Biochemist: How does a nanobody grip a surface where charged helix side chains sit beside greasy ones and an exposed strand, all competing with water for partners? That is the problem posed by this HMA domain-containing protein from Pseudomonadota.

The target is: MTTSHVKVLIHVNDVLDEGTSRPLLTCLREVPGVTQVSFDPKQEHLIVVQYQPNTTSSKELLESVLKHGHQAQLIGL

The starting nanobody is: QVQLVESGGGLAKPGGSLRLSCVATGTIYSINTMGWYRQAPGKDRELVAEISSGGSTKYADSVKGRFTISRDDAKNAVYLQMSDLKSEDTAVYYCNIRQFVREGGWLTLTDYWGQGTRVTVSS

The two are predicted to dock like this:
């Protein structure tokens, strides 16, 4: 079965470092359909999420971040 | 690199028990999550159970009360105790771990998978 993957960038209002990003990466990775989550410490606000659009959506990913206690926005893809 | 070796699969009767084991070797830092997935013939792979580094567990509804996941961080191992086995539990079971990896300056939560161990429950 061939599965497509899409990436989205989530901008978190708080400044993140590797320590504070880890709970967010873990939370996002647990969403069904997410296949990879990454954080670049040089871009202190950005989390990259790769997901299967048939299983989840960028809106659900954003909601997971908001539920975790952060203000955040989806960035254009 | 990381290699996962599963064992403990095989043939069981309904109502029987099996214990699956998986040991991770290679470049292991601190494993974030360990788990078991299964894939029955003609179906998609599904989560069976997972356990975090803090000991929190998550189970598929179909196995709650019958299966127990545990981990041994000293051995980098994860176990699945399967009890009250049913024919619908027949599948190939895959071990999974997730750990943080730094590559190219990025922090990525990376998955590693075993090759699978077959469990057959037949009446």
């Amino acid at each position: 079965m061939t599965t497509s993957h899409v990436k989205v960038l989530i901008h978190v209002n708080d400044v993140l470092d590797e320590g504070t990003s880890r709970p967010l990466l873990t939370c996002l990775r647990e969403v069904p359909g997410v296949t990879q989550v990454s954080f670049d410490p040089k871009q202190e606000h950005l989390i990259v999420v790769q997901y299967q659009p048939n299983t989840t959506s960028s809106k659900e990913l954003l909601e997971s971040v908001l539920k975790h206690g952060h203000q955040a926005q989806l960035i254009g893809l | 690199q990381v290699q996962l070796v599963e064992s403990g699969g095989g043939l069981a009767k309904p109502g029987g028990s099996l214990r699956l084991s998986c040991v991770a070797t290679g470049t292991i830092y601190s494993i974030n999550t360990m788990g078991w997935y299964r894939q029955a013939p003609g179906k998609d792979r599904e989560l069976v159970a997972e356990i975090s580094s803090g000991g929190s567990t998550k189970y598929a509804d179909s196995v709650k009360g019958r299966f127990t996941i545990s981990r041994d961080d000293a051995k980098n191992a994860v176990y699945l105790q399967m009890s009250d086995l049913k024919s619908e539990d027949t599948a190939v079971y895959y071990c999974n771990i997730r750990q943080f990896v730094r590559e190219g300056g990025w922090l990525t939560l990376t998955d590693y998978w075993g090759q699978g161990t077959r469990v057959t429950v037949s009446s």

Structural biologist: Every structure here, and every gain, loss or tie, is a computational estimate rather than a measurement. Numbering is sequential along each chain. Mutations are always in the binder, and the parent is the best design so far.

Biochemist: Do Phe100Ile and Asp111Glu, both in CDR3, make the binder less effective?

Structural biologist: Yes, far less, by prediction. In the parent, Phe100 rests against target Arg22 and Leu25, while Asp111 forms a salt bridge with target Arg29. The variant has no reliable placement, so neither mutation can be singled out.

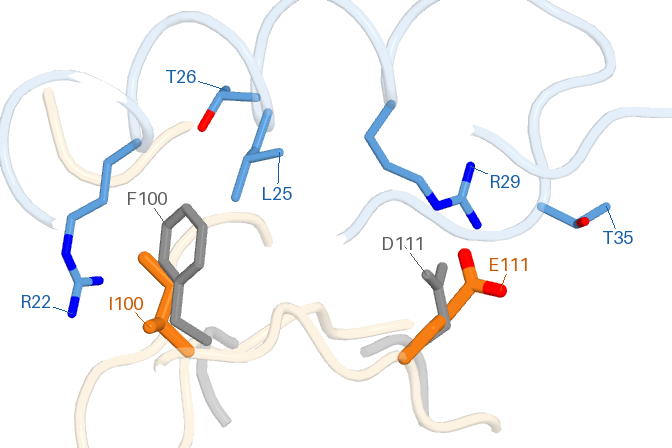
Phe100Ile and Asp111Glu overlaid on the parent's pose near Arg22, Leu25 and Arg29, with old side chains gray, new ones orange and target residues blue. Only one of the repeated predictions is pictured each time, with dashes for its possible hydrogen bonds; some don't hold up in repeat predictions, and the text doesn't count them.

Biochemist: Would a design with Asn32Leu and Trp106Phe outcompete the parent?

Structural biologist: Plausibly not; the predictions are evenly matched. Leu32 in CDR1 settles against target Thr26, which asparagine only grazes. The smaller Phe106 keeps target Phe39 and Asp40 but loses Ser38 and Val48. Gains and losses may cancel, and the parent stays.

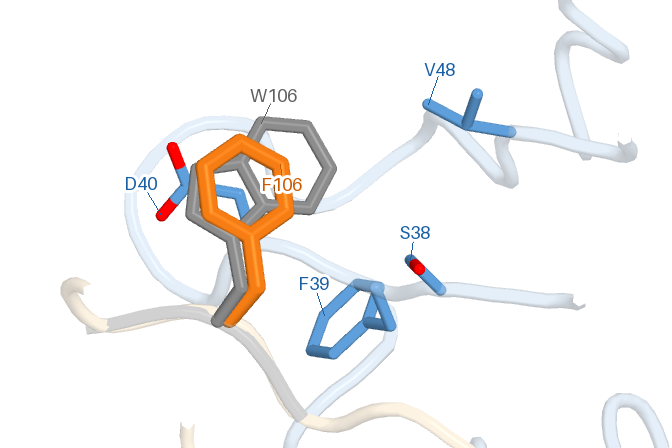
Trp106Phe beside target Ser38, Phe39, Asp40 and Val48.

Biochemist: Characterise the effect of Glu50Phe, Arg98Tyr, Phe100Asp and Leu109Tyr.

Structural biologist: Very unfavourable in the prediction, with no credible pose. The mutations remove like-charge pairings, Glu50 with target Glu30 and Arg98 with target Arg29, but also replace Phe100. And Leu109, whose backbone pairs with target Val37, becomes a tyrosine that may be too bulky there.

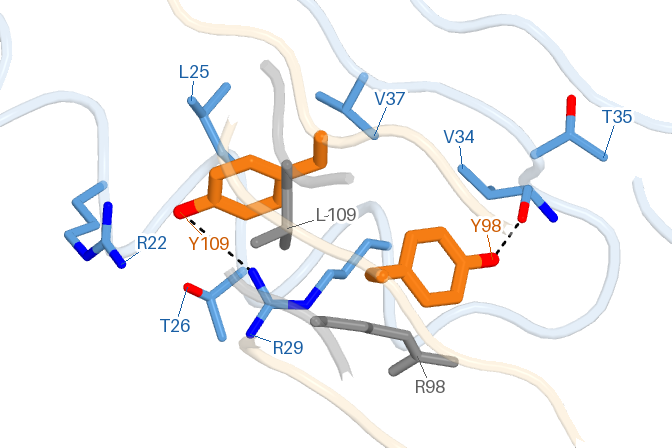
Leu109Tyr and Arg98Tyr near target Leu25, Arg29 and Val37.

Biochemist: How do Gly105Asn and Leu107Phe alter the interaction?

Structural biologist: They leave its predicted strength about the same, so neither is kept. Asn105 only brushes the target loop around Asp40. Phe107 retains leucine's contacts with target Glu18, Arg22 and Leu25 and its backbone hydrogen bond to Phe39, now also leaning on that residue. A larger hydrophobe apparently fits.

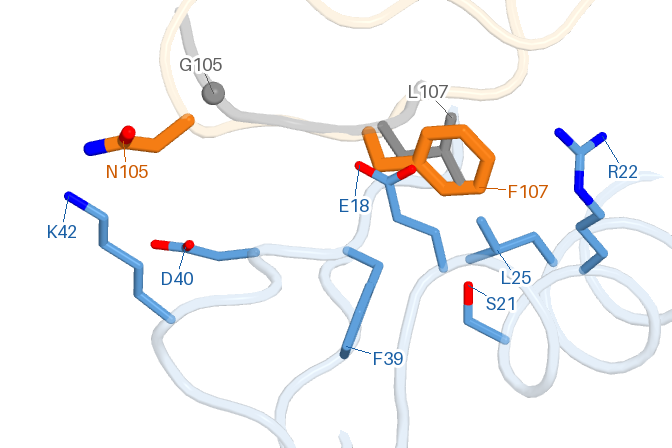
Leu107Phe and Gly105Asn near target Arg22, Leu25, Phe39 and Asp40.

Biochemist: Evaluate the effect of Arg98Trp, Phe100Glu, Gly105Ser and Thr110Gln on affinity.

Structural biologist: Predicted affinity increases, making this the new parent. Trp98 removes a positive charge beside target Arg29 and lies against Arg29, Val34 and Thr35. Glu100 trades packing for a salt bridge with target Arg22. Ser105 hydrogen-bonds to target Asp40, and Gln110, where threonine has no steady partner, bonds to Gln36 and the Thr35 backbone. Binder Asp111 loses its salt bridge, but better charge matching and new hydrogen bonds plausibly outweigh that. The credit belongs to the set.

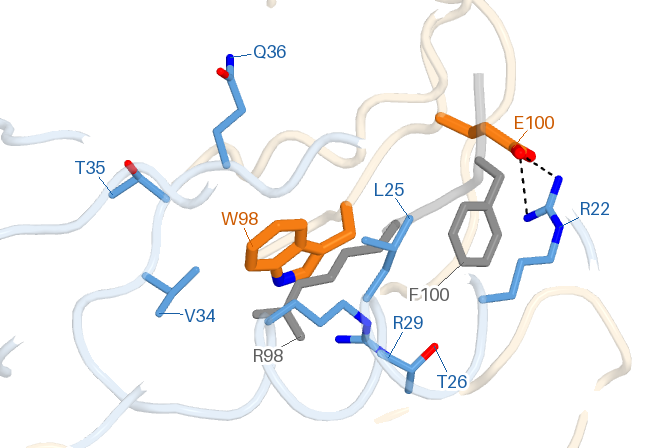
Arg98Trp and Phe100Glu near target Arg22, Arg29, Val34 and Thr35.

Biochemist: Do Trp98Asn and Trp106Lys render the binder less effective?

Structural biologist: No, it is predicted to be about equally effective, and the parent stands. Much packing disappears: Asn98 keeps only target Arg29, and Lys106 only Asp40. Binder Asp111 regains its salt bridge with Arg29, which may compensate, but the contacts don't fully explain the tie.

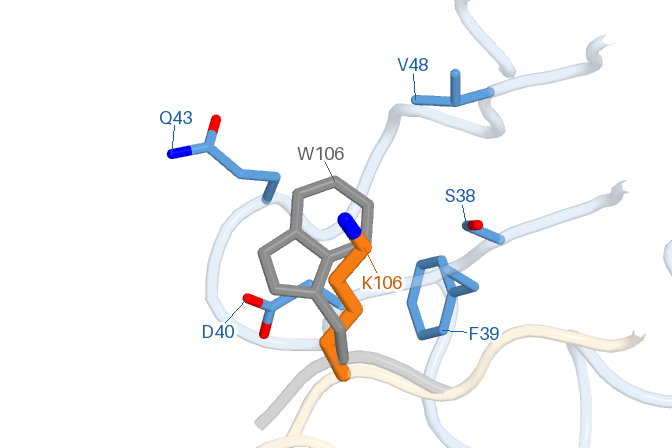
Trp106Lys beside target Ser38, Phe39, Asp40 and Val48.

Biochemist: Would Glu100Pro, Leu107Ile, Gln110Glu and Asp111Leu together beat the parent?

Structural biologist: No, that design is expected to lose badly, and it has no dependable pose. Proline cannot make Glu100's salt bridge with target Arg22. The other mutations fall where the parent's CDR3 hydrogen-bonds along the target strand, at Phe39, Gln36 and Thr35, so that pairing may suffer too.

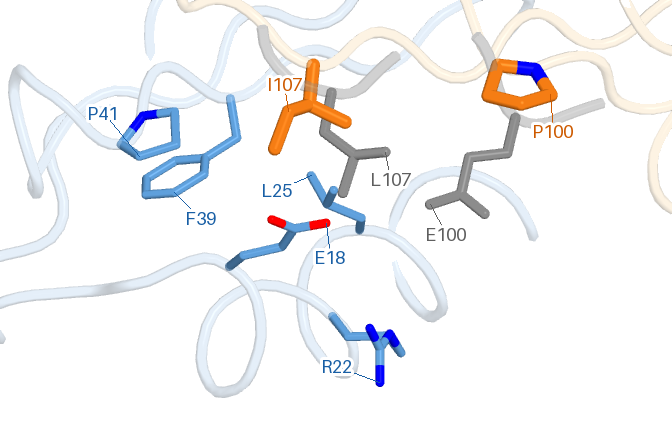
Leu107Ile and Glu100Pro near target Arg22, Leu25 and Phe39.

Biochemist: How would you characterise Ser105Trp with Leu107Arg?

Structural biologist: Predicted binding suffers greatly, with no trustworthy placement. Tryptophan puts a large ring where serine's hydroxyl bonds to target Asp40. Arginine brings positive charge to where Leu107 nestles against target Arg22 and Leu25. Either could be responsible.

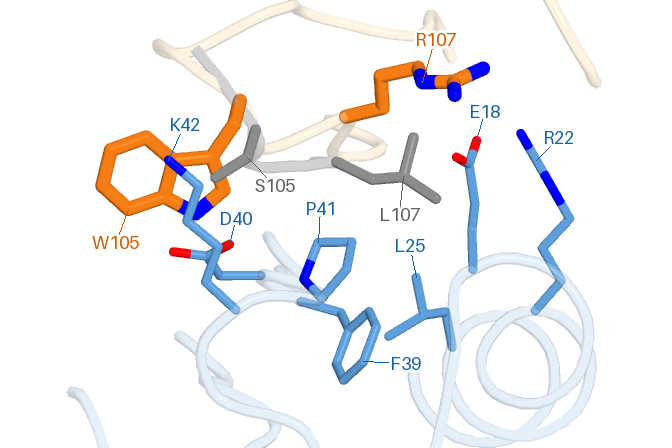
Leu107Arg and Ser105Trp overlaid on the parent's pose near target Arg22, Leu25 and Asp40.

Biochemist: State how Thr33Phe and Thr108Val alter the interaction.

Structural biologist: It is greatly enhanced in the prediction, and this becomes the parent. Phe33 in CDR1 exchanges a hydrogen bond to target Arg29 for packing against Thr26 and Arg29. Val108 gives up a hydrogen bond to target Ser38 and rests on Gln36 and Ser38. Binder Glu50 also gains a salt bridge with Arg29. Covering these surfaces may be worth more than exposed hydrogen bonds, for which water competes.

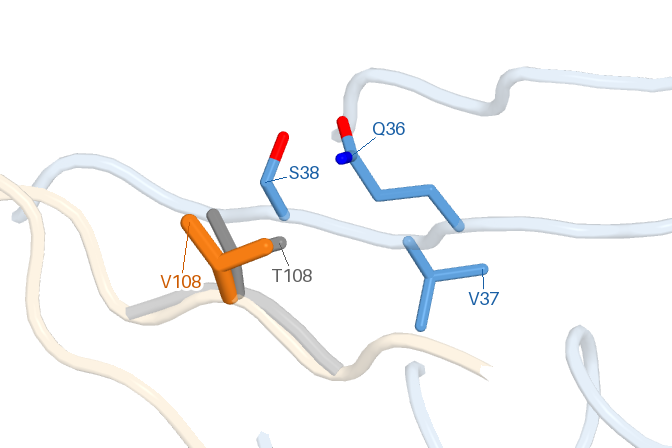
Thr108Val against target Gln36, Val37 and Ser38.

Biochemist: What do Trp98Phe, Trp106Met, Leu107Phe and Leu109Phe do to affinity?

Structural biologist: Computed affinity falls sharply, and no convincing pose emerges. All remain hydrophobic, so shape may be the issue. Earlier designs tolerate Phe107 and the loss of both tryptophans, which casts suspicion on a ring replacing Leu109 against target Arg29 and Val37, without isolating it.

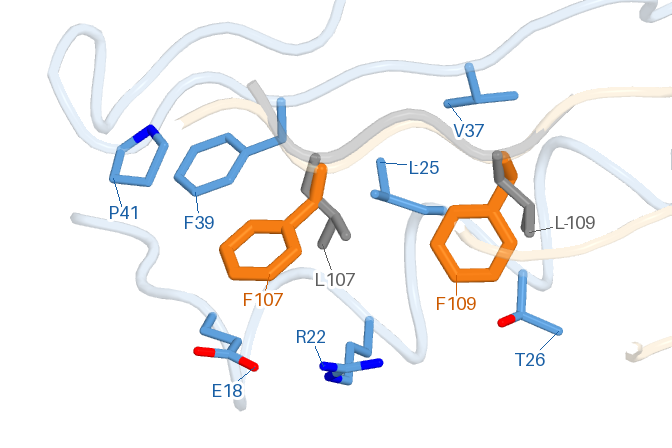
Leu107Phe and Leu109Phe near target Leu25, Val37 and Phe39.

Biochemist: Is the binder less effective with Trp106Tyr and Asp111His?

Structural biologist: Yes, it is predicted to be weaker. Tyr106 keeps target Asp40 but loses Ser38, Phe39 and Val48, and binder Leu109 slips off target Arg29. His111 preserves the packing and backbone bond with target Thr35. Lost packing may contribute, although Lys106 sheds as much in a design that ties, so the setting seems to matter.

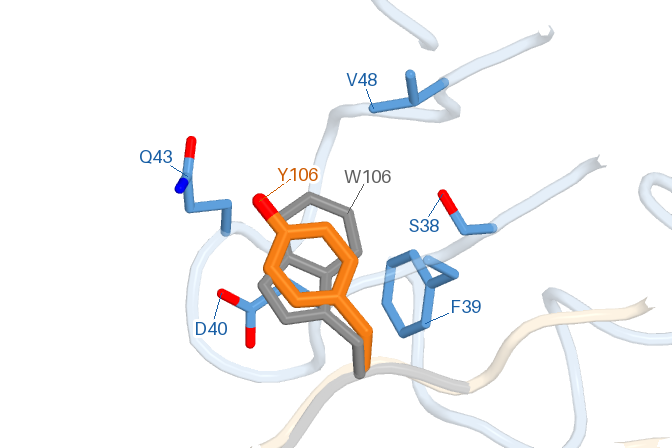
Trp106Tyr beside target Ser38, Phe39, Asp40 and Val48.

Biochemist: Would a design carrying Phe33Tyr, Trp98Asp, Ser105Gly and Leu109Ile outcompete the parent?

Structural biologist: No, it is expected to lose by a wide margin, with no reliable pose. Aspartate cannot cover target Arg29, Val34 and Thr35 as Trp98 does, and glycine lacks the hydroxyl for Asp40. Tyr33 adds a hydroxyl near the target helix, while Ile109 branches close to the backbone pairing with Val37. The cause is unresolved.

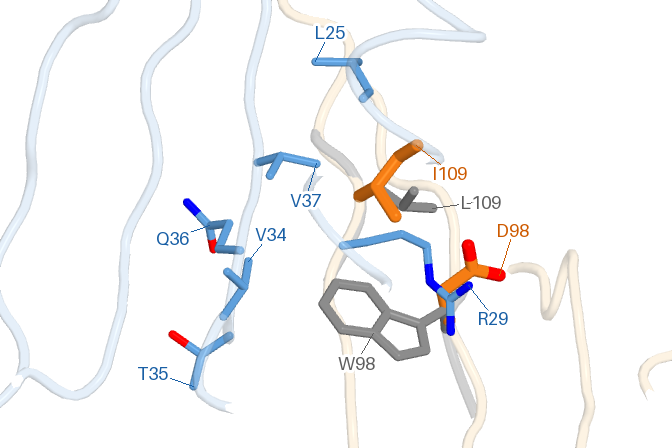
Leu109Ile and Trp98Asp near target Arg29, Val34, Thr35 and Val37.

Biochemist: Characterise the effect of Asn32Pro and Gln99Glu.

Structural biologist: Favourable: predicted binding improves, and both are carried forward. Neither position touches the target steadily, before or after. Binder Leu109 even loses target Arg29, and Gln110 its bond to the Thr35 backbone, so contacts don't explain the gain. Proline might stiffen CDR1, and glutamate might suit the arginine-bearing helix from a distance.

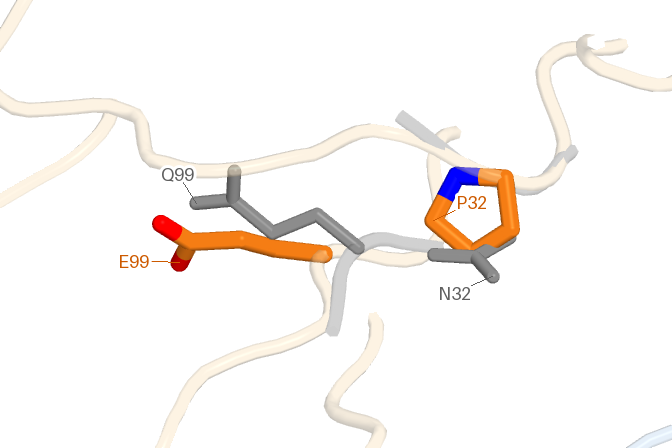
Asn32Pro and Gln99Glu, with no target residue close enough to draw.

Biochemist: How do Gly54Arg, Trp98Arg, Glu100Phe and Gln110Thr change the interaction?

Structural biologist: It is greatly diminished in the prediction, and the pose shifts. Arg54 finds no steady partner; the others restore starting residues. Arg98 again crowds target Arg29 with like charge, Phe100 swaps the Arg22 salt bridge for packing, and Thr110 scarcely reaches Gln36. Binder Phe33 and Glu50 also lose Arg29. This supports the value of Trp98, Glu100 and Gln110 as a group.

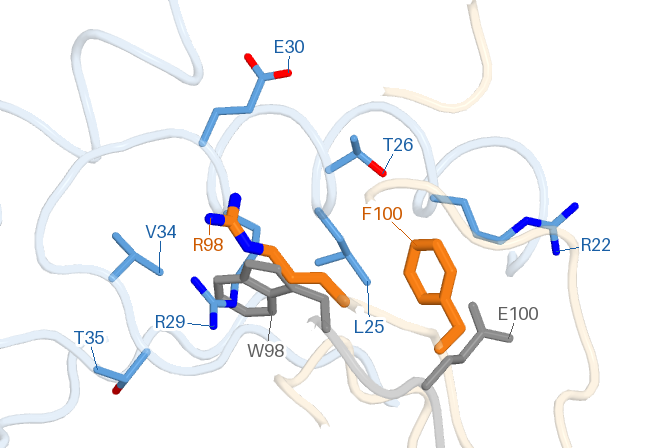
Trp98Arg and Glu100Phe near target Arg22, Leu25 and Arg29.

Biochemist: Evaluate affinity with Lys58Asn, Leu107Tyr, Leu109Arg and Asp111Pro.

Structural biologist: Predicted affinity drops steeply, with no credible placement. Asn58 in CDR2 cannot keep lysine's salt bridge with target Glu30. Tyr107 and Arg109 bring polar groups to where leucines meet target Leu25, and Pro111 has no amide hydrogen to offer the strand at Thr35. Any of these could hurt.

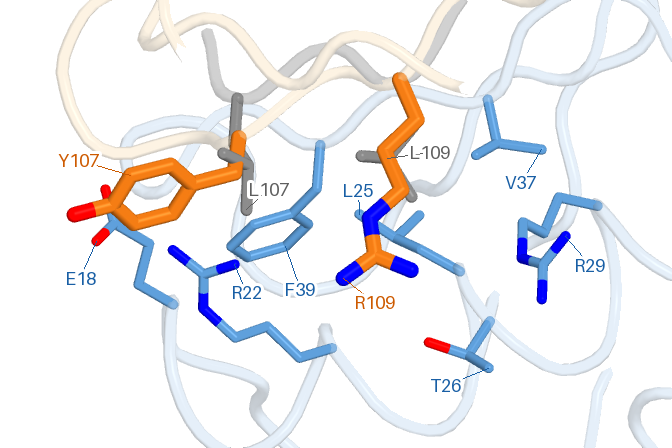
Leu109Arg and Leu107Tyr overlaid on the parent's pose near target Leu25, Arg29, Val37 and Phe39.

Biochemist: Do Phe33Lys and Trp106His make the binder less effective?

Structural biologist: Yes, much less, as modelled. Lys33 gains a salt bridge with target Glu30 but puts positive charge beside Arg29, and the salt bridges from binder Glu50 and Lys58 disappear. His106 loses target Ser38, Val48 and the hydrogen bond to Asp40. One new ion pair apparently cannot repay the disruption.

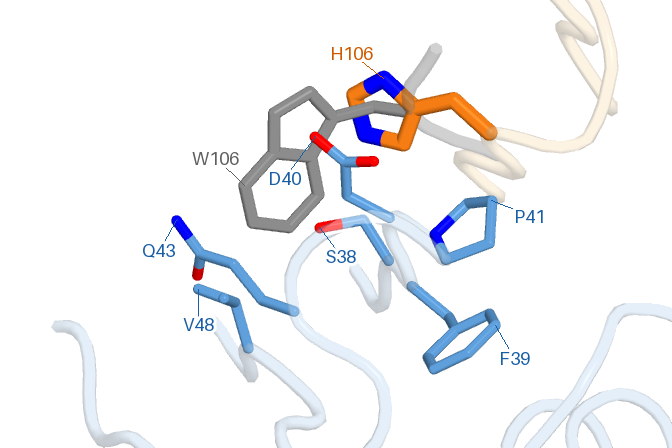
Trp106His beside target Ser38, Phe39, Asp40 and Val48.

Biochemist: Would Glu50Trp, Lys58His, Glu100Tyr and Trp106Ile outcompete the parent?

Structural biologist: No, that design is predicted to fall far behind, without a dependable pose. It removes the charged partners of target Arg29, Glu30 and Arg22, and shrinks the side chain covering Phe39 and Val48. Those combined losses are a plausible cause.

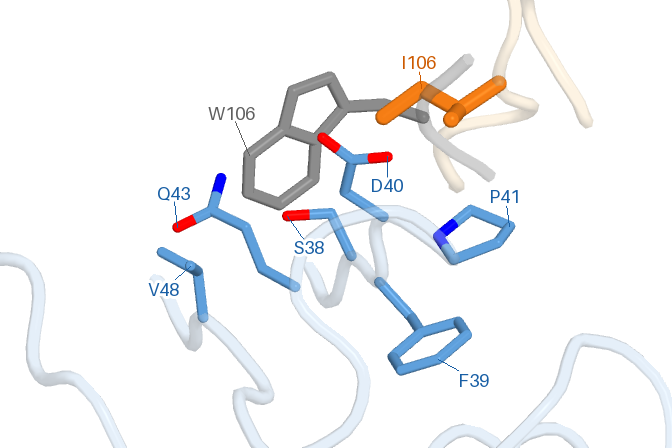
Trp106Ile overlaid on the parent's pose near target Phe39, Asp40 and Val48.

Biochemist: Which design is best overall?

Structural biologist: The one carrying Asn32Pro, Thr33Phe, Arg98Trp, Gln99Glu, Phe100Glu, Gly105Ser, Thr108Val and Thr110Gln. It is predicted to bind far better than the start, with a confidently modelled interface.

Its sequence is: QVQLVESGGGLAKPGGSLRLSCVATGTIYSIPFMGWYRQAPGKDRELVAEISSGGSTKYADSVKGRFTISRDDAKNAVYLQMSDLKSEDTAVYYCNIWEEVREGSWLVLQDYWGQGTRVTVSS

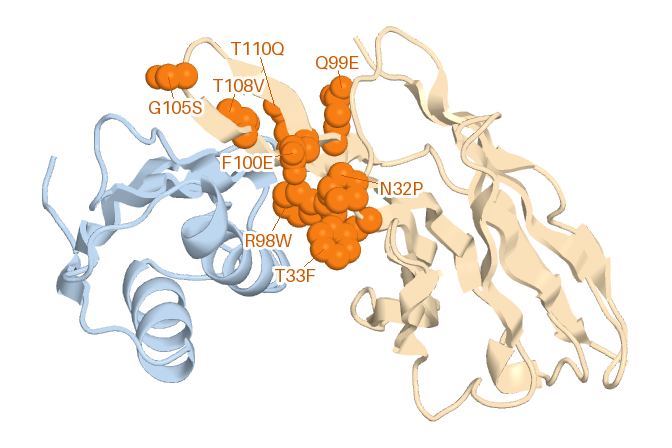
The final complex, target pale blue and binder pale orange, with side chains that differ from the start as orange spheres.

Biochemist: So what does this target want from a binder?

Structural biologist: The predictions favour a CDR3 that pairs with the target strand, through backbone bonds from binder positions 107, 109 and 111 to Phe39, Val37 and Thr35. They favour leucine at 109 and leucine or phenylalanine at 107, against target Leu25. Val108 and Gln110 cover target Gln36, while Ser105 and Trp106 engage the Asp40 region, though that tryptophan is sometimes replaceable.

On the target helix, they favour the binder's aromatic Phe33 and Trp98 against Arg29, and complementary charges: binder Glu50 for Arg29, Lys58 for Glu30, Glu100 for Arg22 and Arg102 for Glu18.

They disfavour adding positive charge beside the target's arginines, stripping those salt bridges, and replacing Leu109. Since the mutations always come in groups, these preferences remain inferences about each position.